Interviewer: The target is flavodoxin from Thermotogae: MKIGIIAYSKTGNTLYVAEKLRDRLISAGKEASVIRLRSETPDLERYEGLIFCSPVNGGAPADPMKSYLAKMKSLQGKKVALMATGLFPASMGRKQTLKYMKSICKDKGAEIVGQGSVGWWSFGREKKIEKLVEDLSSFFL

The starting minibinder is: MMIDDLKAFADELLKEIKESGFSKKDAKKYEKQVKDTYKKYKKEVKKAQKKLGANTPAGKAKQMEIQQKMAKVMAKITDDGNRALA

Here is the predicted structure of the unmutated complex.
Amino acid sequence: MKIGIIAYSKTGNTLYVAEKLRDRLISAGKEASVIRLRSETPDLERYEGLIFCSPVNGGAPADPMKSYLAKMKSLQGKKVALMATGLFPASMGRKQTLKYMKSICKDKGAEIVGQGSVGWWSFGREKKIEKLVEDLSSFFL
Amino acid sequence: MMIDDLKAFADELLKEIKESGFSKKDAKKYEKQVKDTYKKYKKEVKKAQKKLGANTPAGKAKQMEIQQKMAKVMAKITDDGNRALA
Repeated sequence: MKIGIIAYSKTGNTLYVAEKLRDRLISAGKEASVIRLRSETPDLERYEGLIFCSPVNGGAPADPMKSYLAKMKSLQGKKVALMATGLFPASMGRKQTLKYMKSICKDKGAEIVGQGSVGWWSFGREKKIEKLVEDLSSFFL
Repeated sequence: MMIDDLKAFADELLKEIKESGFSKKDAKKYEKQVKDTYKKYKKEVKKAQKKLGANTPAGKAKQMEIQQKMAKVMAKITDDGNRALA
């Protein structure tokens, strides 16, 4: 299974988690790539699995990820997981962001296999990132 | 309700302290800081609601400002705590 990890990251926080996801999948024998959303729109055809990674912006993904998700073609036949990084605990926007991303991907035909988030100003952040990476990568093994 | 949101924020941080493996001394320190911060900003929200109204545009803007101030203070507390765990 080829896995694409599509990440928007302004400060590097989301990219840090996305790179840990890639490394975990590679160590488990999978072909995985991180694709940063910048000015280009990545082609998703080659990936059977996708992980969309975004920071939170007011209960939604960051605008570049929001715009990218809206423009995507069909995700039929793709296994999709969703990841969000927020500054604050989950009650302050991360759940809404994951729901937003899930709804769009489902409407485009994706099989949602999992989701997760981490708060960047959480106590014990690194341990939570390690658990998040293990949990999300497990859906593609 | 804005006060419920501040409480949920503080409660999640208190839960994280218990899950993070702090010493008993450090856990008490950070629990106190989180609780004291919540109490301070709860009072500020109540003052704003009384002065400006909870649901008016001015009241909503002030409550959002207070929430952002609390979040910045909590970020400093958690940053210090994460350094202590490292």

All structures and binding outcomes here come from computational prediction, not measurement. What does the binder mutation N82T do in the first trial?

Designer: It is predicted to weaken binding. N82, in the binder's third helix, hydrogen bonds to the backbone of target S122 and G124. With threonine, the binder cannot be placed reliably, so its new contacts are unknown. The shorter, branched side chain probably cannot reproduce the amide's bonds. The starting design remains the baseline.

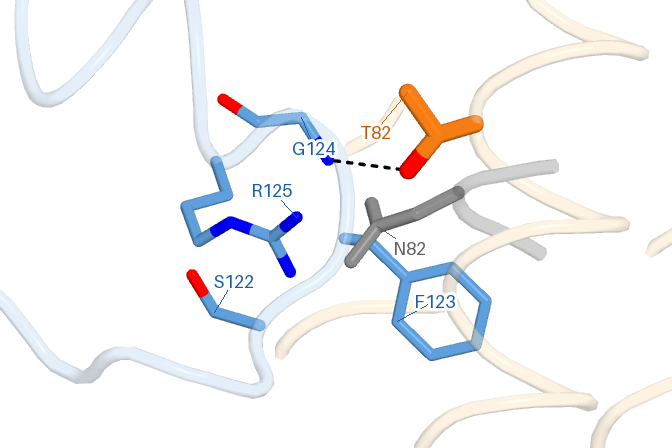
N82T beside target S122, F123, G124 and R125, with the old side chain gray, the new one orange and target residues blue. These views use one predicted model apiece and draw its polar contacts as dashes; a bond that most other predictions lack is treated as absent in the text.

Interviewer: What about Y30L, in the second helix?

Designer: Predicted binding is reduced. Binder Y30 rests against the ring of target F123, while the leucine variant has no dependable binding geometry. Leucine is hydrophobic too, so the missing ingredient may be tyrosine's reach or its flat aromatic surface.

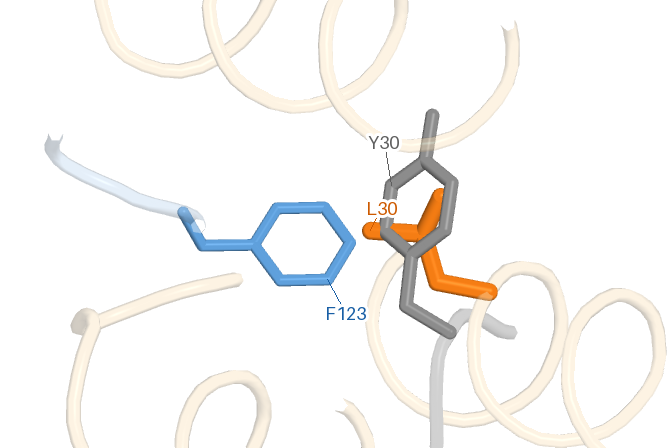
Y30L with target F123.

Interviewer: How does N55D fare?

Designer: Predicted binding is essentially unchanged. This binder loop position makes no consistent target contact as either asparagine or aspartate, which likely explains why the added charge matters little. The mutation is not kept.

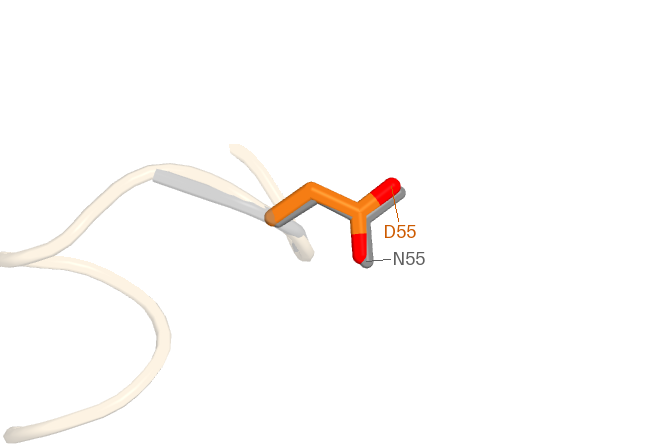
N55D, with the old binder laid onto the new pose and no target residue close enough to draw.

Interviewer: And E16V, in the first helix?

Designer: It greatly reduces predicted binding. Binder E16 lies against target S122, F123 and K128, hydrogen bonding to S122 and the F123 backbone and forming a salt bridge with K128. The valine variant yields no trustworthy complex, plausibly because a nonpolar side chain can supply none of those polar interactions.

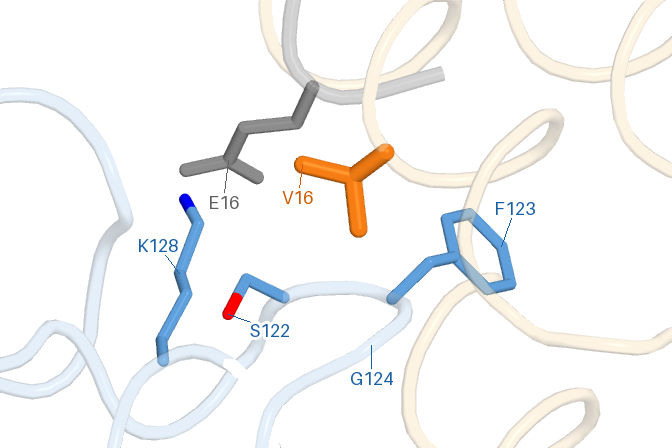
E16V near target S122, F123, G124 and K128.

Interviewer: What happens with E12R/E16T/F22I together?

Designer: Predicted binding stays about level, so the baseline stands. Binder R12 loses the glutamate's salt bridge to target R94 but touches P89 and A90. Binder T16 gives up the bridge to target K128 and the hydrogen bond to S122, yet keeps the bond to the F123 backbone. Binder I22 still meets target F123, and binder S20 now does too. That retained backbone bond may explain why threonine seems more tolerable than valine at 16, although the other mutations could be masking a cost.

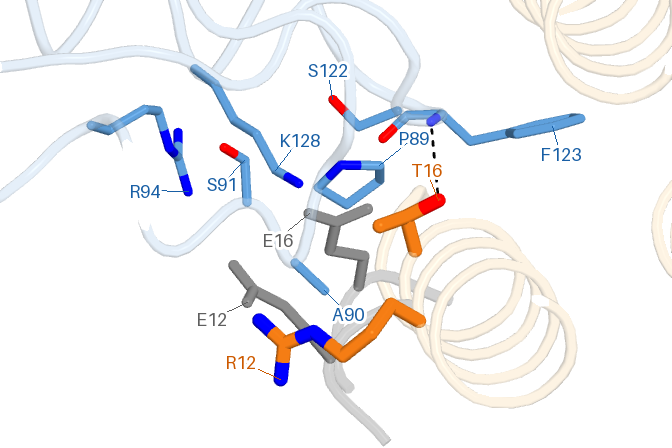
E16T and E12R among target P89, A90, R94, S122, F123 and K128.

Interviewer: What does Q67F do in the third helix?

Designer: Predicted binding is improved, and this variant becomes the baseline. The glutamine contacts target M92, whereas the phenylalanine settles against target F88. Pairing two aromatic side chains probably buries nonpolar surface on this target loop better than a polar amide can.

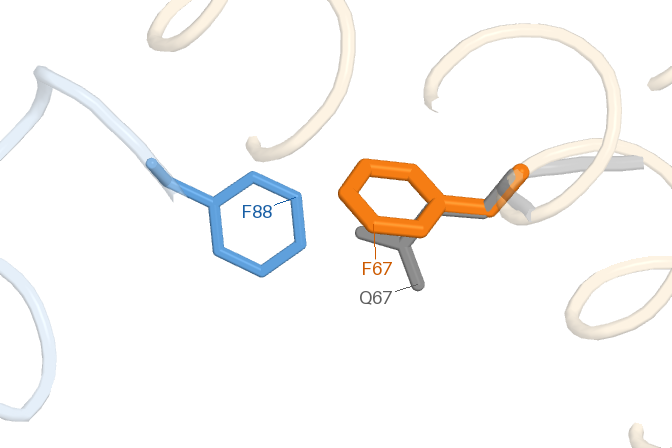
Q67F beside target F88, with the old binder laid onto the new pose.

Interviewer: How does G81S compare with that baseline?

Designer: It weakens predicted binding. Binder G81, in the third helix, only grazes target F123. Serine makes fuller contact, and binder N82 gains a hydrogen bond to the backbone of target R125. Those contacts do not explain the decline. Glycine stays.

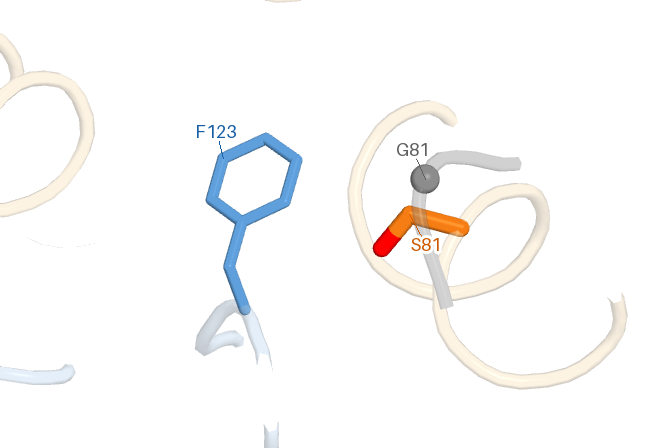
G81S next to target F123.

Interviewer: What comes of S20V/Q68M/D79E?

Designer: The combination is predicted to strengthen binding, and all three mutations enter the baseline. In the first helix, binder S20 only skims target F123 and G124, while valine sits against F123. In the third, M68 reaches target F88, where glutamine has no lasting target contact, and E79 preserves the aspartate's salt bridge to target R125. Better hydrophobic coverage of both rings is a reasonable explanation, but no single mutation can take the credit.

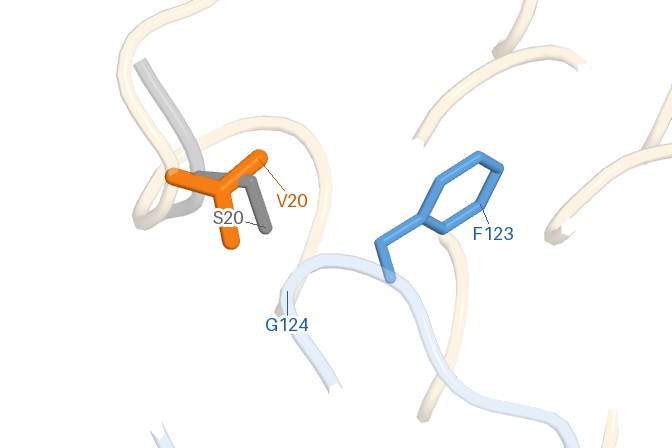
S20V with target F123 and G124.

Interviewer: And the trial with E12V/L13V/A75V?

Designer: Predicted binding falls sharply. In the baseline, binder E12 touches target P89, binder L13 touches target F123, and binder A75 touches target W121. The variant's placement is too uncertain to read contacts from. Valine might be too short at 13 or too bulky at 75, and it favors helices less than the residues it replaces, but these effects cannot be separated here.

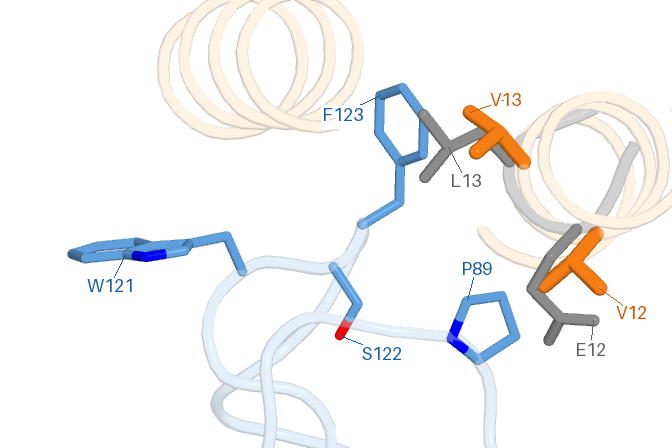
L13V and E12V near target P89, W121, S122 and F123.

Interviewer: What is the effect of F22N?

Designer: Binding is predicted to weaken. F22 extends from a binder loop to target F123, and asparagine holds no consistent contact with the target. A small polar side chain seems a poor substitute for a large hydrophobic one beside that ring.

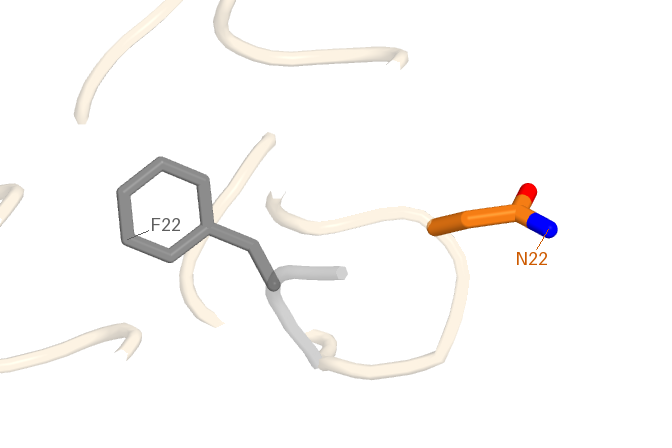
F22N, with the old binder laid onto the new pose and no target residue near enough to show.

Interviewer: Returning to binder position 82, what about N82H?

Designer: Predicted binding is greatly reduced. In this baseline, the asparagine touches target F123 as well as bonding to the backbone of S122 and G124. Histidine loses all of that and merely brushes target R125. It can form hydrogen bonds, but its ring apparently cannot present them in the geometry this loop requires.

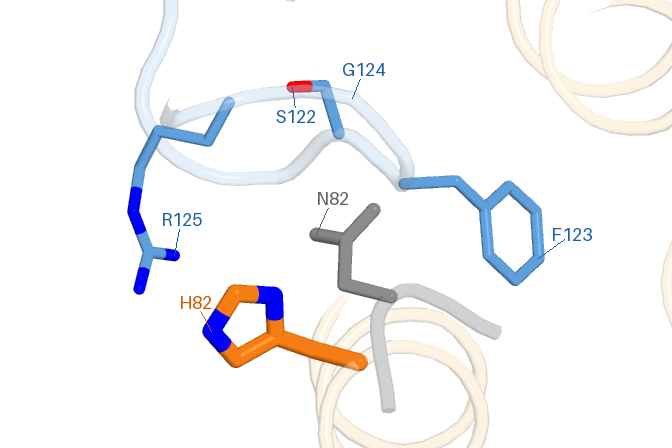
N82H alongside target S122, F123, G124 and R125.

Interviewer: And N82Y?

Designer: This also causes a large drop in predicted binding. Tyrosine contacts target E126 and hydrogen bonds to it, but the asparagine's links to target S122, F123 and G124 are gone. Together with threonine and histidine, this suggests that being polar is insufficient, and that the size and shape of the amide matter. N82 stays.

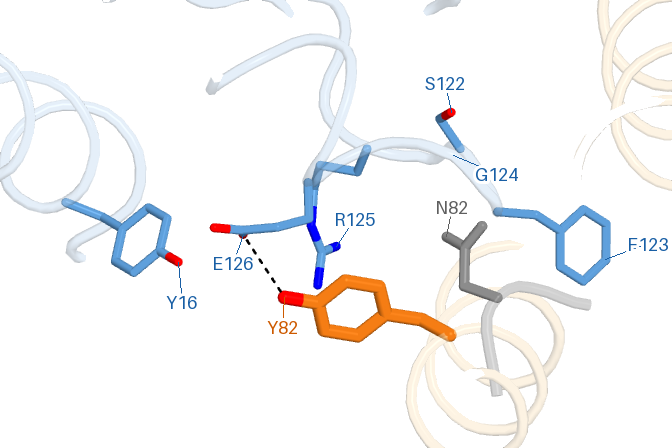
N82Y with target Y16 and the stretch from S122 to E126.

Interviewer: What does I77L do in the third helix?

Designer: It leaves predicted binding about the same. Binder I77 leans against target F123, while leucine makes only glancing contact. The closeness of this particular contact seems to matter little, at least between hydrophobic residues of equal size. The baseline keeps isoleucine.

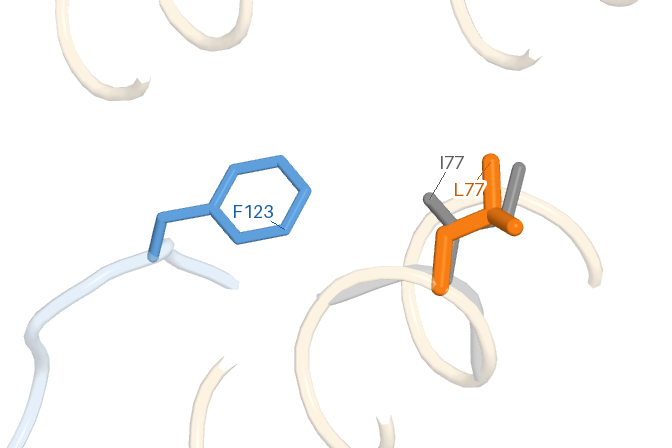
I77L beside target F123.

Interviewer: How about T78V, next door?

Designer: There is no appreciable change in predicted binding. Valine has nearly threonine's shape and meets the same target residues, W121, S122 and F123. Elsewhere, binder E16 gains a hydrogen bond to target S122, and binder I77 loses contact with target F123. Shape appears more important than the hydroxyl at 78. The mutation is not carried forward.

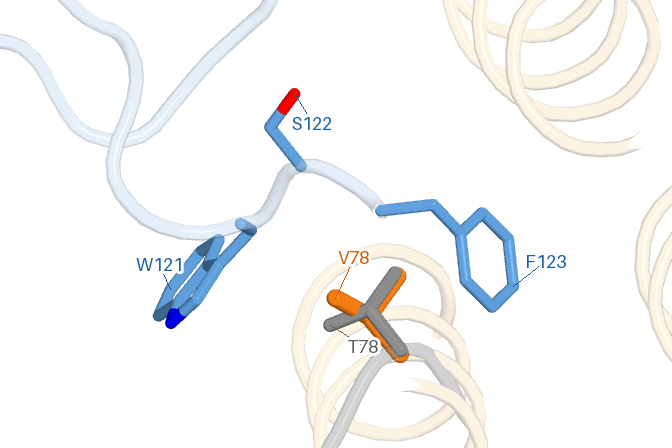
T78V with target W121, S122 and F123.

Interviewer: What happens with F9D, in the first helix?

Designer: Predicted binding improves, and D9 joins the baseline. Binder F9 lies against target F88 and P89. Aspartate gives up F88, keeps P89 and adds a hydrogen bond to the backbone of target A90. A carboxylate is a good acceptor for a backbone NH, and the lost aromatic contact may be affordable because binder F67 and M68 already cover target F88.

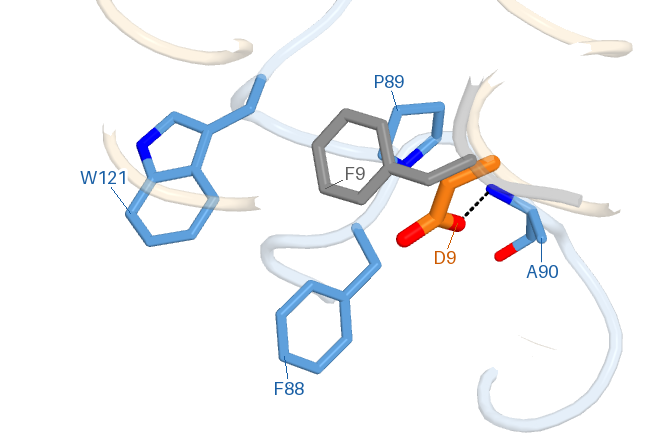
F9D among target F88, P89, A90 and W121.

Interviewer: And how does F22V fare?

Designer: It is predicted to weaken binding severely, so F22 stays. Valine fails to maintain the contact with target F123. Binder E16 also stops nestling against F123, and binder E79 loses its salt bridge to target R125. Since asparagine also loses the ring while isoleucine, alongside other mutations, keeps it, position 22 probably needs reach as well as hydrophobicity.

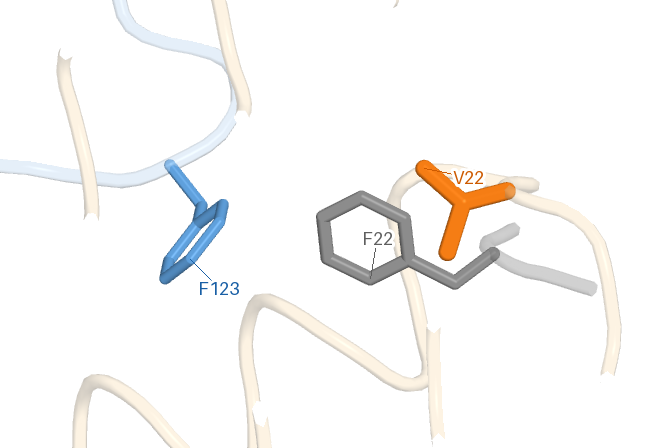
F22V with target F123.

Interviewer: Which design ranks best overall?

Designer: The one carrying F9D/S20V/Q67F/Q68M/D79E. Its predicted binding is greatly improved over the start, and its interface is modelled with confidence. Its sequence is: MMIDDLKADADELLKEIKEVGFSKKDAKKYEKQVKDTYKKYKKEVKKAQKKLGANTPAGKAKQMEIFMKMAKVMAKITEDGNRALA

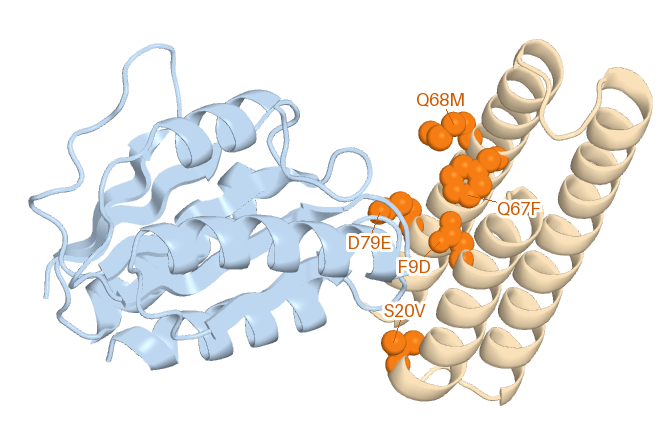
The whole final complex, with the target pale blue, the binder pale orange and side chains that differ from the start as orange spheres.

Interviewer: So what does this target want from a binder?

Designer: The predictions favor hydrophobic cover for the aromatic residues on its loops. Target F123 is surrounded by binder L13, I17, V20, F22, Y30, I77 and T78, with aromatic side chains favored at 22 and 30, and similarly sized replacements tolerated at 77 and 78. Target F88 suits large nonpolar partners such as binder F67 and M68, while target W121 lies against the small binder residues A71, A75 and T78.

They also favor well-placed hydrogen bonds to the target's backbone: binder aspartate at 9 for A90, glutamate at 16 for F123, and asparagine at 82 for S122 and G124. Binder E16 and E79 add salt bridges to target K128 and R125, respectively.

On the binder, the predictions argue against threonine or bulky rings at 82, valine at 16, short side chains at 22, leucine at 30, serine at 81, and valines at 12, 13 and 75 together.